A leucine on one strand of the target, two places along from a loop cysteine, lies amid the site this antibody Fv addresses. The target is a DUF448 domain-containing protein from Campylobacter, possibly just one domain of it.

Target sequence: MNKNNPIRTCVLCRLKFSQSALYRYRYNGKNLEYGKGKGRSFYLCGDCLKKDEKIVKKILDRHTKGANLDVSSLKEIFLDVKC

Starting design: VH: EVQLLESGGGLVQPGGSLRLSCAVSGITISNYYMNWVRQAPGKGLEWIGIITNAGYASYATWAKGRFTISRDNSKNTVYLQMNSLRAEDTAVYYCARSLGPNGGKFAFGLWGQGTLVTVSS VL: DIQMTQSPSSVSASVGDRVTITCQSSPSDSAYTVSWYQQKPGKAPKLLIYEASNLQSGVPSRFSGSGSGTDFTLTISSLQPEDFATYYCGGYNFDTGQYTFGGGTKVEIK

Structure prediction before any mutation:
Amino acid sequence: MNKNNPIRTCVLCRLKFSQSALYRYRYNGKNLEYGKGKGRSFYLCGDCLKKDEKIVKKILDRHTKGANLDVSSLKEIFLDVKC
Amino acid sequence: EVQLLESGGGLVQPGGSLRLSCAVSGITISNYYMNWVRQAPGKGLEWIGIITNAGYASYATWAKGRFTISRDNSKNTVYLQMNSLRAEDTAVYYCARSLGPNGGKFAFGLWGQGTLVTVSS
Amino acid sequence: DIQMTQSPSSVSASVGDRVTITCQSSPSDSAYTVSWYQQKPGKAPKLLIYEASNLQSGVPSRFSGSGSGTDFTLTISSLQPEDFATYYCGGYNFDTGQYTFGGGTKVEIK
Repeated sequence: MNKNNPIRTCVLCRLKFSQSALYRYRYNGKNLEYGKGKGRSFYLCGDCLKKDEKIVKKILDRHTKGANLDVSSLKEIFLDVKC
Repeated sequence: EVQLLESGGGLVQPGGSLRLSCAVSGITISNYYMNWVRQAPGKGLEWIGIITNAGYASYATWAKGRFTISRDNSKNTVYLQMNSLRAEDTAVYYCARSLGPNGGKFAFGLWGQGTLVTVSS
Repeated sequence: DIQMTQSPSSVSASVGDRVTITCQSSPSDSAYTVSWYQQKPGKAPKLLIYEASNLQSGVPSRFSGSGSGTDFTLTISSLQPEDFATYYCGGYNFDTGQYTFGGGTKVEIK
């Protein structure tokens, strides 16, 4: 495995990807942020970011320990970065 | 027309190994996820695993460690390496393409005709 | 482990009948995406329905899918001669990354 582009798992679909092929998010206990920075990262593939919001929310709540994050915020960041 | 064609099946002794190929024509698979599914004679379907367009595979729990999925996008081909074969691995082996990039990655929209693997002494 | 419990295992029906096939997924506290497949003897499966209710391109509108959570249904509203086949559900568990097919339902002519 390449240490500069490690293999990560999409938290929604459980499939493996290189880190560069994933969208990297962080939750610092208050805010959802995109990209490198402080806090534990979680990774989503583009196909899963297009999925039904109910499924995305159910699984995401587990990874944020019930922080009740707004799935629309994830999708807005995704749309802004996609270009 | 689009075809998925499995090959490499046949008779193999228990403990043996076999490599299956799935050659795809009529479409390019480089942007698609590919799957292997098997069906024992007279039985139902059993998922083996999926490989992403970038070549990272995920497996059914029972297949992990014995079966390896790989792909060569330049040859438009997917492979299934099977090791330590057992009698219960006797089946028709299918490759299948997941639906396109806008969803349905766990819905198998295109299937090959299958290749028979028989594991027998 | 993950199971897709499909019922009935077979159904005997006449042309024009309404046929309903069900799948129940377990464990019940997981999230699933479910597809439905048709298979005729000696042939590969054919996708009918994906993501529970979406009709695959080229599949007749007499096929429909419904359900959510752990209970999923395939309905054939008016059975045609070409519909005598075996039907499988397939489900992916988003919590475990495992995909499982149901045991199949053979639809036979009465």

Every structure here is modelled, and every change in binding is a computer's judgement of those models, with nothing measured. The antibody's heavy and light chains are HC and LC, each numbered sequentially, and residues without either prefix belong to the target.

At the start, that leucine, Leu15, lies against HC Tyr33, HC Thr52 and HC Phe106, while HC Tyr56 covers Ile7, Lys16 and Phe17. LC Tyr92 hydrogen-bonds to the backbone of the cysteine, Cys13, and LC Phe94 rests on Leu12, Cys13, Ile55 and Ile59. LC Glu51 and LC Asp95 form salt bridges with Lys51 and Arg62, respectively.

## Round 1

What does HC K105S do in CDR-H3? Predicted affinity is essentially unchanged, and the starting design remains the current lead. The lysine lies against Cys13, whereas the short serine only grazes Asp47 and Lys51. HC Tyr33 picks up contact with Phe17. The long, charged side chain appears dispensable.

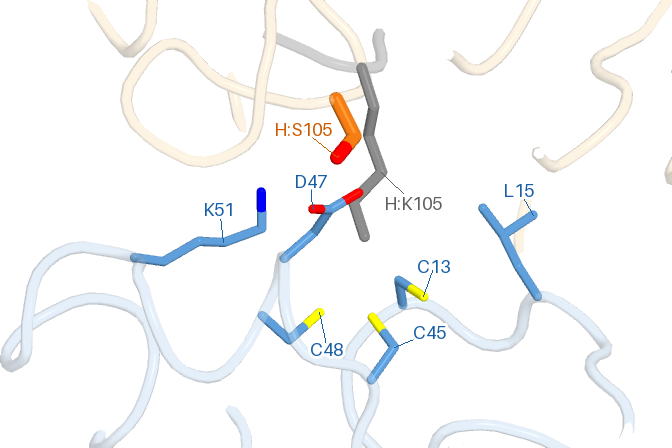
HC K105S near Cys13, Asp47 and Lys51, with the old side chain gray, the new one orange and target residues blue. Throughout, dashed lines are the polar contacts of just the one model drawn; the text counts only contacts that most of the models share.

## Round 2

How does HC N102G/K105S fare together with LC Y92W? Predicted affinity rises, and all three replacements enter the current lead. The tryptophan keeps the tyrosine's hydrogen bond to the Cys13 backbone, and its broader ring also reaches Leu15. HC Gly102 merely brushes Asp47, and HC Ser105 has no lasting contact. Elsewhere, HC Tyr33 gains Phe17 and LC Phe94 gains Lys51. Extra nonpolar burial by the tryptophan is a plausible cause, though it is not tested alone.

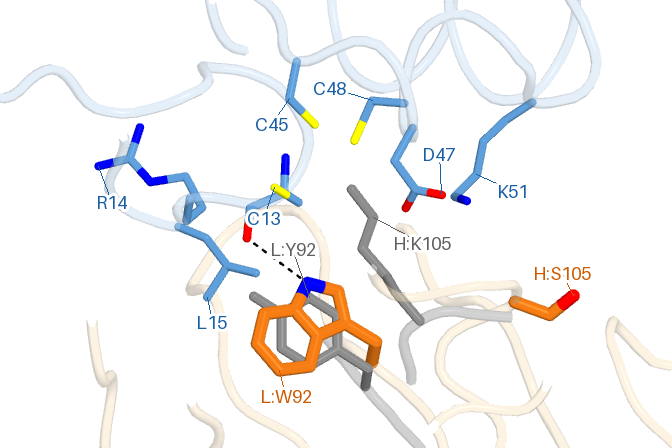
LC Y92W and HC K105S, with Cys13, Arg14 and Leu15.

## Round 3

What follows from HC N53S/Y56F/A107G with LC F94Y? The predicted loss is large, and the model cannot place the antibody reliably. HC Asn53 and HC Ala107 have no regular contacts to lose, but both aromatic positions are well engaged in the lead. A new hydroxyl at LC 94 might sit badly among Leu12, Cys13 and Ile59, although any of the four replacements could contribute.

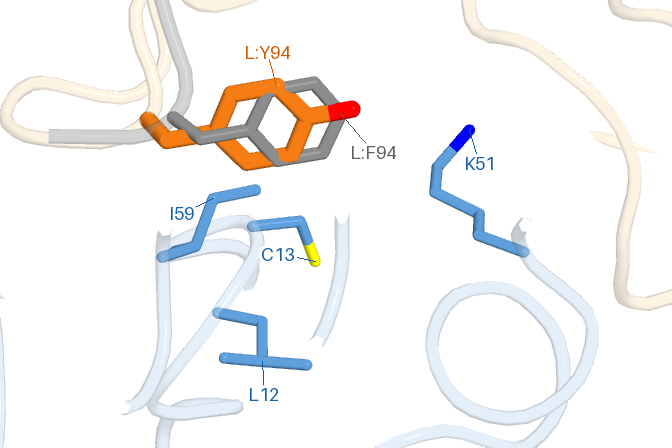
LC F94Y, with Leu12, Cys13, Lys51 and Ile59.

## Round 4

What is the effect of HC T52W in CDR-H2? Predicted affinity falls steeply, and no dependable binding pose emerges. In the lead, the compact threonine sits against Leu15. Tryptophan is far bulkier, so it probably cannot fit the same space without displacing the target's strand.

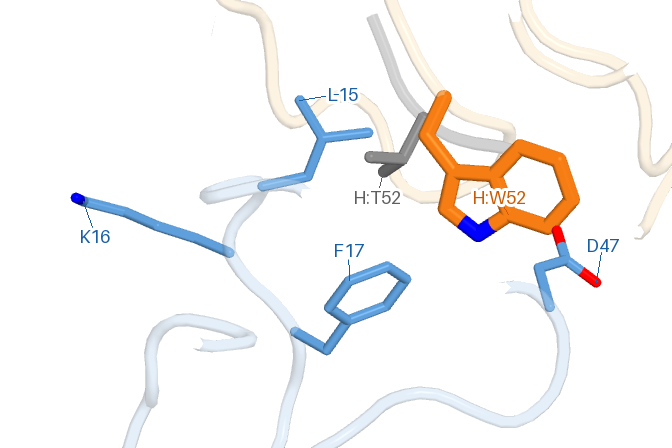
HC T52W beside Leu15, Lys16 and Phe17.

## Round 5

And HC A54E, in the same loop? Predicted affinity is higher, and the glutamate is carried forward. Alanine makes no consistent contact, while glutamate hydrogen-bonds to both the side chain and the backbone of Ser18. A carboxylate suits a serine hydroxyl and an exposed backbone NH, and the longer side chain apparently brings it within range. This gain belongs to a single replacement.

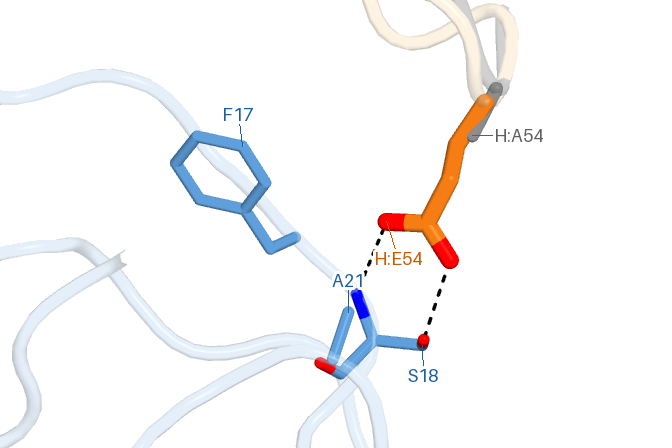
HC A54E, with Phe17, Ser18 and Ala21.

## Round 6

Where does HC Y56S/G103A with LC G97N leave the design? Predicted affinity is much lower, with no trustworthy pose. Serine cannot supply the flat surface that HC Tyr56 lays over Ile7, Lys16 and Phe17, a likely cost. The two glycines only skim the target, HC Gly103 at Asp47 and LC Gly97 at Cys13 and Arg14, but replacing them could also disturb their loops.

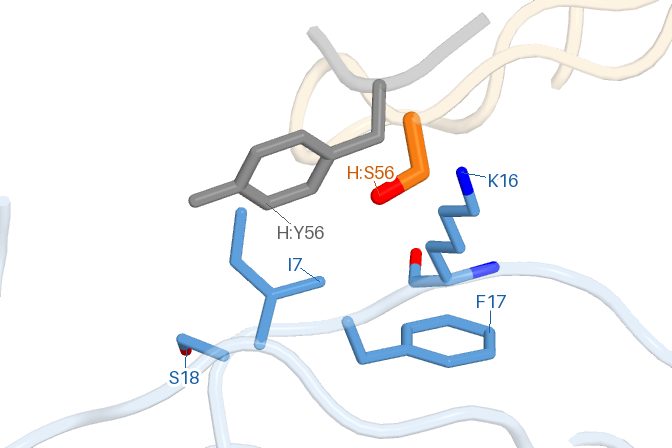
HC Y56S laid onto the earlier design's pose, with Ile7, Lys16, Phe17 and Ser18.

## Round 7

What about HC G103S alone? Predicted affinity holds level, and the lead stays. Serine grazes Asp47 just as glycine does. This position evidently accepts a small side chain, which hints that the trouble in round 6 lies in the other replacements.

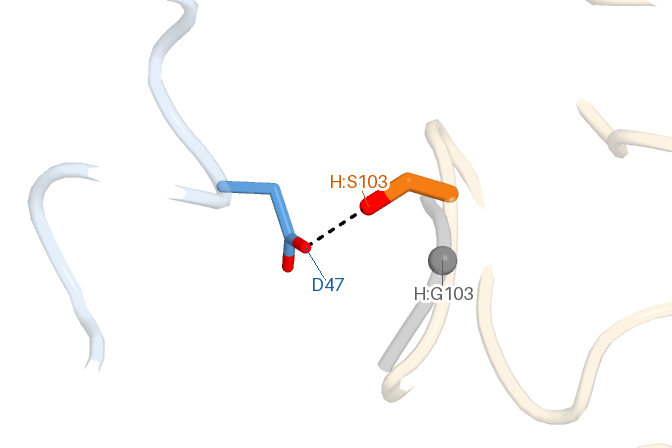
HC G103S near Asp47.

## Round 8

How does HC T52V/Y56F combine with LC T33Y/F94H? The result is a large predicted loss and an uncertain pose. Histidine puts a smaller, polar ring where LC Phe94 meets Leu12, Ile55 and Ile59. LC Thr33, which just reaches Ile55, becomes much bulkier, and both HC replacements remove a hydroxyl. The blame cannot be divided among them.

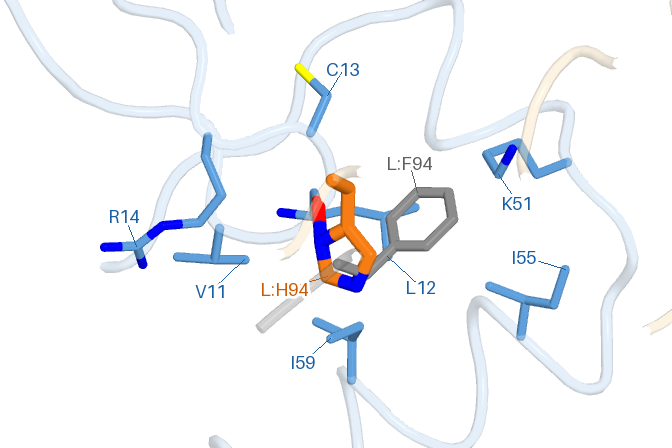
LC F94H, with Leu12, Cys13, Ile55 and Ile59.

## Round 9

What happens with HC Y33Q/Y56F plus LC F94L? Predicted affinity drops sharply, and the lead is retained. HC Gln33 hardly reaches Leu15, where the tyrosine covers both Leu15 and Phe17. LC Leu94 holds on to Ile59 but gives up Leu12, Cys13, Lys51 and Ile55, and the backbone hydrogen bond from LC Ser30 to Lys58 disappears. Since HC Phe56 preserves the tyrosine's contacts, the two lost rings are the likelier causes.

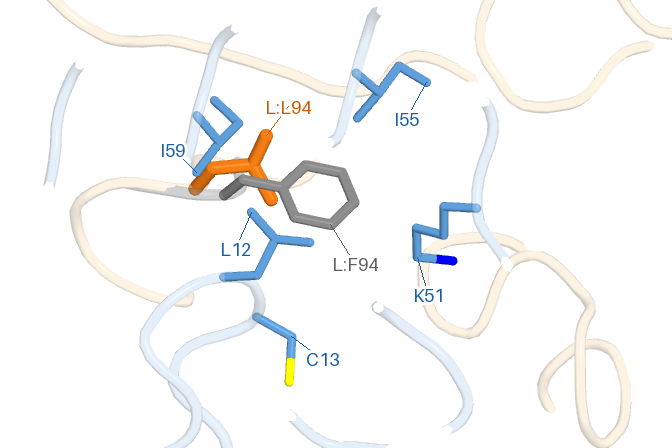
LC F94L, with Leu12, Cys13, Lys51, Ile55 and Ile59.

## Round 10

What does LC T96S do in CDR-L3? Predicted affinity stays about the same, so the replacement is set aside. Both threonine and serine sit at the fringe of Arg14, suggesting that the extra methyl group does little. LC Ala31 loses contact with Lys58 at no evident cost.

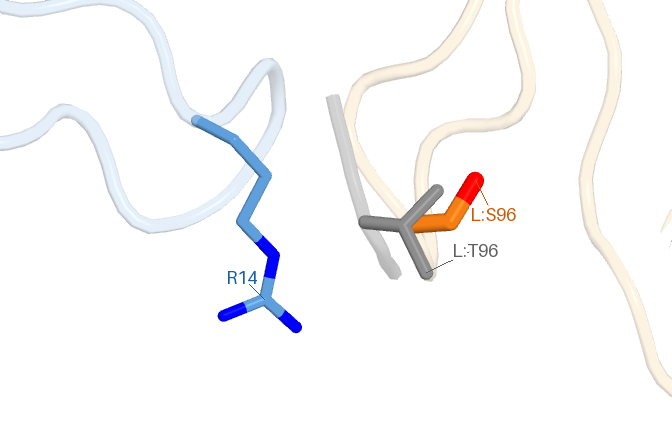
LC T96S near Arg14.

## Round 11

How does HC G102N with LC A31V/T33S compare? There is no clear predicted change, and the lead stands. LC Val31 meets Lys58 and Ile59 as alanine does. HC Asn102 and LC Ser33 shed only faint contacts, with Asp47 and Ile55, and LC Ser30 loses its backbone bond to Lys58. That asparagine can return so quietly suggests HC Gly102 is not the main source of the round 2 gain.

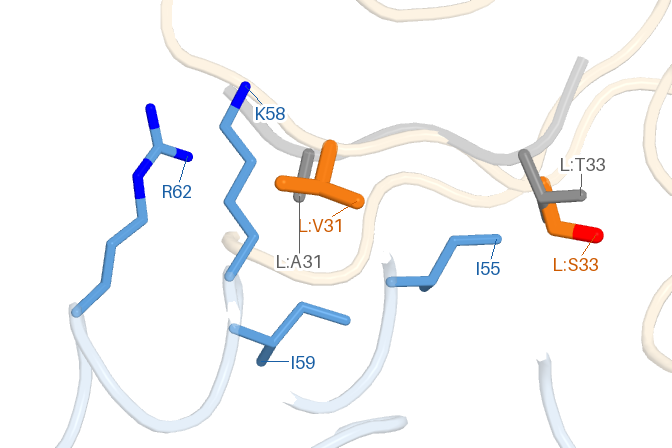
LC A31V/T33S, with Ile55, Lys58, Ile59 and Arg62.

## Round 12

What comes of HC E54I/G104K with LC F94L? Predicted affinity is far lower, and the model settles on no convincing pose. Isoleucine cannot make the glutamate's bonds to Ser18. HC Gly104 hydrogen-bonds through its backbone to Lys51, so a lysine there would bring bulk and like charge close to it. LC 94 again loses its ring. Each is a reasonable suspect.

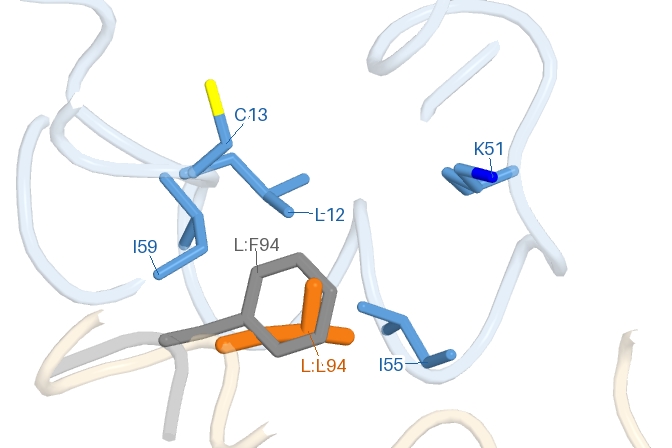
LC F94L, with Leu12, Cys13, Lys51 and Ile59.

## Round 13

What is the outcome of HC S98H with LC A31I/T96S/Q98E? It is a predicted gain, and all four replacements join the current lead. Their own contacts do not explain it: LC Ser96 still grazes Arg14, the other three have no steady partner, and LC Ile31 gives up the alanine's hold on Lys58 and Ile59.

Instead, LC Tyr32 now lies against those two helix residues, and LC Asp29 gains a salt bridge to Lys58 while losing a backbone bond to Arg62. HC Tyr33 lets go of Phe17, and HC Phe106 of Lys51. CDR-L1 may be settling differently against the helix, but no single replacement can be credited.

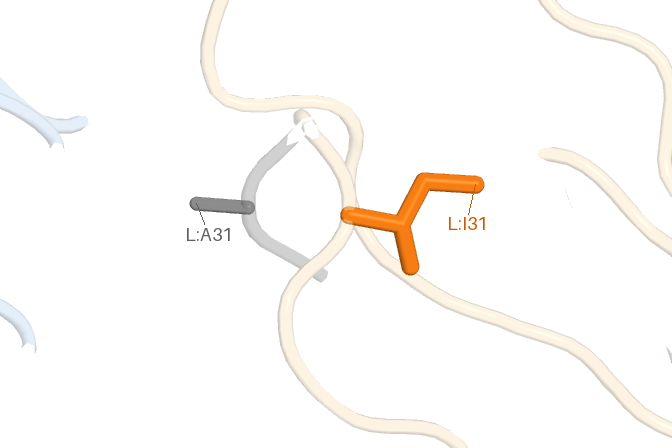
LC A31I, with the old binder laid onto the new pose and no target residue close enough to draw.

## Round 14

What does HC I50F do in CDR-H2? Predicted affinity falls a long way, and the pose becomes unreliable. The isoleucine is one of several side chains gathered around Leu15. Phenylalanine is also nonpolar, but its larger, rigid ring probably crowds them, echoing the tryptophan at HC 52.

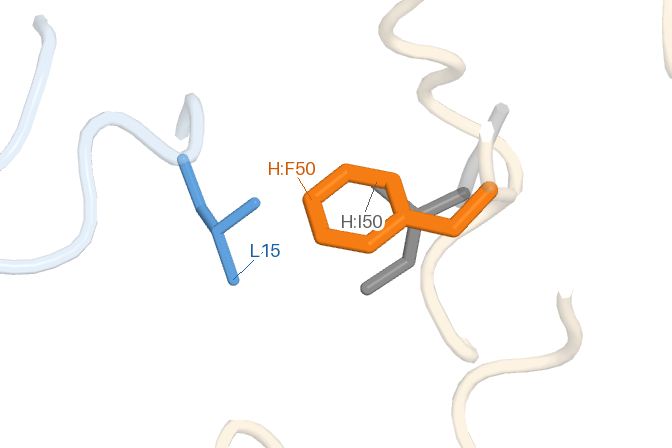
HC I50F beside Leu15.

## Round 15

How about LC S96D? Predicted affinity barely moves, and serine stays. An acid near Arg14 could in principle form a salt bridge, but aspartate makes only the same glancing contact as serine. Opposite charges seem to offer little unless they are positioned to pair.

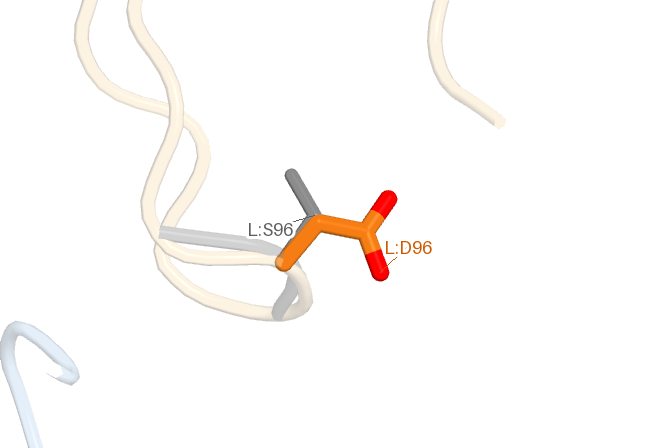
LC S96D, with no target residue close enough to draw.

## Round 16

How does LC Y32H/W92F/F94Y fare? Predicted affinity is lower, so the lead is kept. LC His32 meets Ile55 in place of Lys58 and Ile59, and lacks the tyrosine's hydrogen bond to Arg62. LC Phe92 touches Cys13 but has no donor for its backbone and misses Leu15. LC Tyr94 keeps Leu12 and Cys13 while losing Lys51, Ile59 and a backbone bond to His63. HC Phe106 also slips off Cys13. All three new residues have aromatic rings, so the particular shapes and polar groups appear to matter.

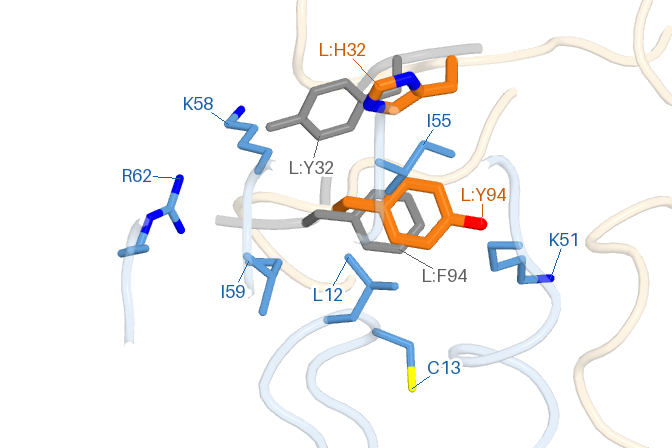
LC F94Y/Y32H, with Leu12, Cys13, Lys58, Ile59 and Arg62.

## Round 17

What results from HC T52I with LC T33S/E98Q? A predicted loss leaves the lead in place. HC Ile52 lies against Phe17 instead of Leu15, and HC Ile50 loses Leu15 too. HC Tyr56 gains contact and a hydrogen bond with Ser18, but HC Phe106 leaves Cys13 and LC Asp29 loses its bridge to Lys58. Neither LC position touches the target steadily before or after, which points tentatively to isoleucine upsetting the fit around Leu15.

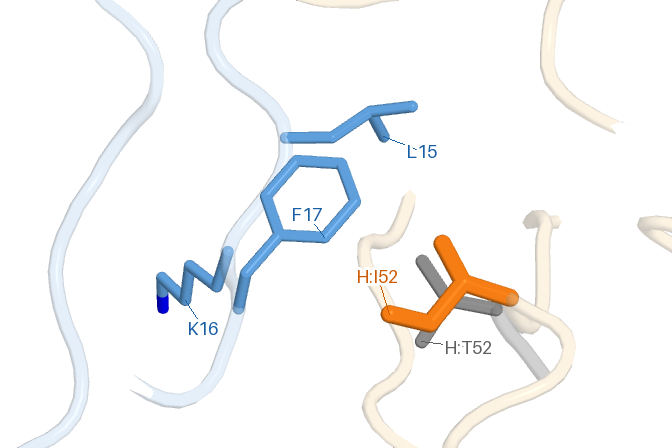
HC T52I, with Leu15, Lys16 and Phe17.

## Round 18

What does HC E54D/Y56F/F106L do alongside LC Y32F? Predicted affinity falls, and the replacements are dropped. Aspartate has glutamate's charge but seems too short, only brushing Ser18 and Ala21. HC Leu106 abandons Cys13 and Leu15 and scarcely reaches Lys51. LC Phe32 keeps Lys58 and Ile59 and adds Ile55, but has no hydroxyl for Arg62. HC Phe56 retains its contacts and adds Ser18, and HC Tyr33 regains Phe17, so the cost probably lies among the other three replacements.

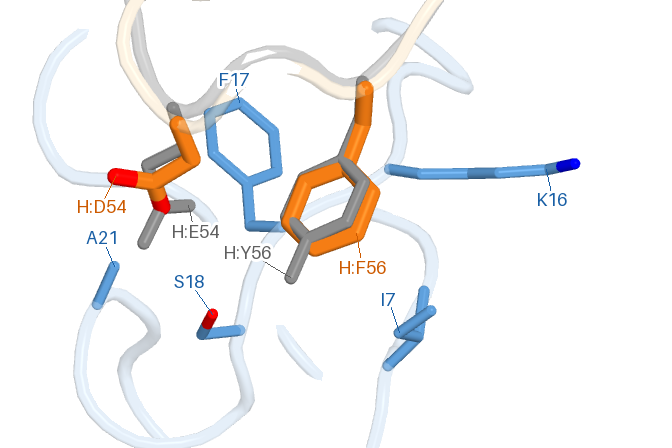
HC Y56F/E54D, with Ile7, Lys16, Phe17, Ser18 and Ala21.

## What the target wants

The best design is the one from round 13, carrying HC A54E/S98H/N102G/K105S and LC A31I/Y92W/T96S/Q98E. Its predicted affinity is much higher than the starting design's, and its interface is modelled with confidence.

Final design: VH: EVQLLESGGGLVQPGGSLRLSCAVSGITISNYYMNWVRQAPGKGLEWIGIITNEGYASYATWAKGRFTISRDNSKNTVYLQMNSLRAEDTAVYYCARHLGPGGGSFAFGLWGQGTLVTVSS VL: DIQMTQSPSSVSASVGDRVTITCQSSPSDSIYTVSWYQQKPGKAPKLLIYEASNLQSGVPSRFSGSGSGTDFTLTISSLQPEDFATYYCGGWNFDSGEYTFGGGTKVEIK

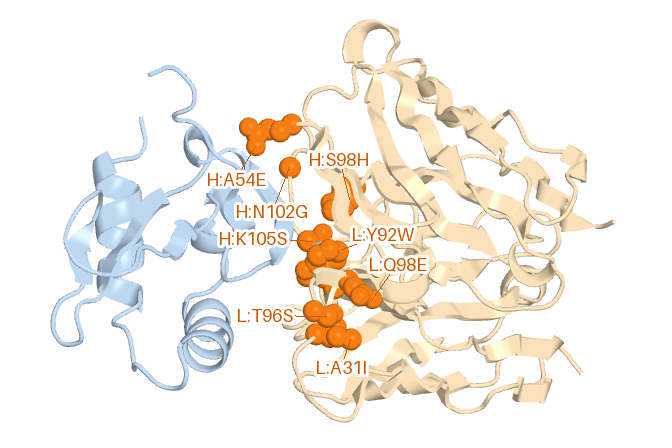
The whole final complex, with the target pale blue, the binder pale orange and side chains that differ from the start as orange spheres.

The predictions favor a close, largely nonpolar fit around Leu15 and Cys13. HC Tyr33, HC Phe106 and LC Trp92 provide the rings, with the tryptophan also bonding to the Cys13 backbone, while HC Ile50 and HC Thr52 fill the spaces between. On either side, they favor an aromatic at HC 56 over Ile7, Lys16 and Phe17, and phenylalanine at LC 94 against Leu12 and Ile59. Every variant replacing that phenylalanine has lower predicted affinity, though always with other changes present.

At the edges, the models favor polar groups with enough reach: HC Glu54 for Ser18, LC Asp29 for Lys58 and Arg62, and LC Asp95 and the hydroxyl of LC Tyr32 for Arg62. The backbones of HC Gly103 and HC Gly104 bond to Asp47 and Lys51. HC 103, HC 105 and LC 96 tolerate the small residues tried there.

The clearest thing to avoid is a bulky ring at HC 50 or HC 52, each enough alone for a large predicted loss. Combined replacements also caution against removing the interface's aromatic rings, shortening HC Glu54 or placing a lysine at HC 104.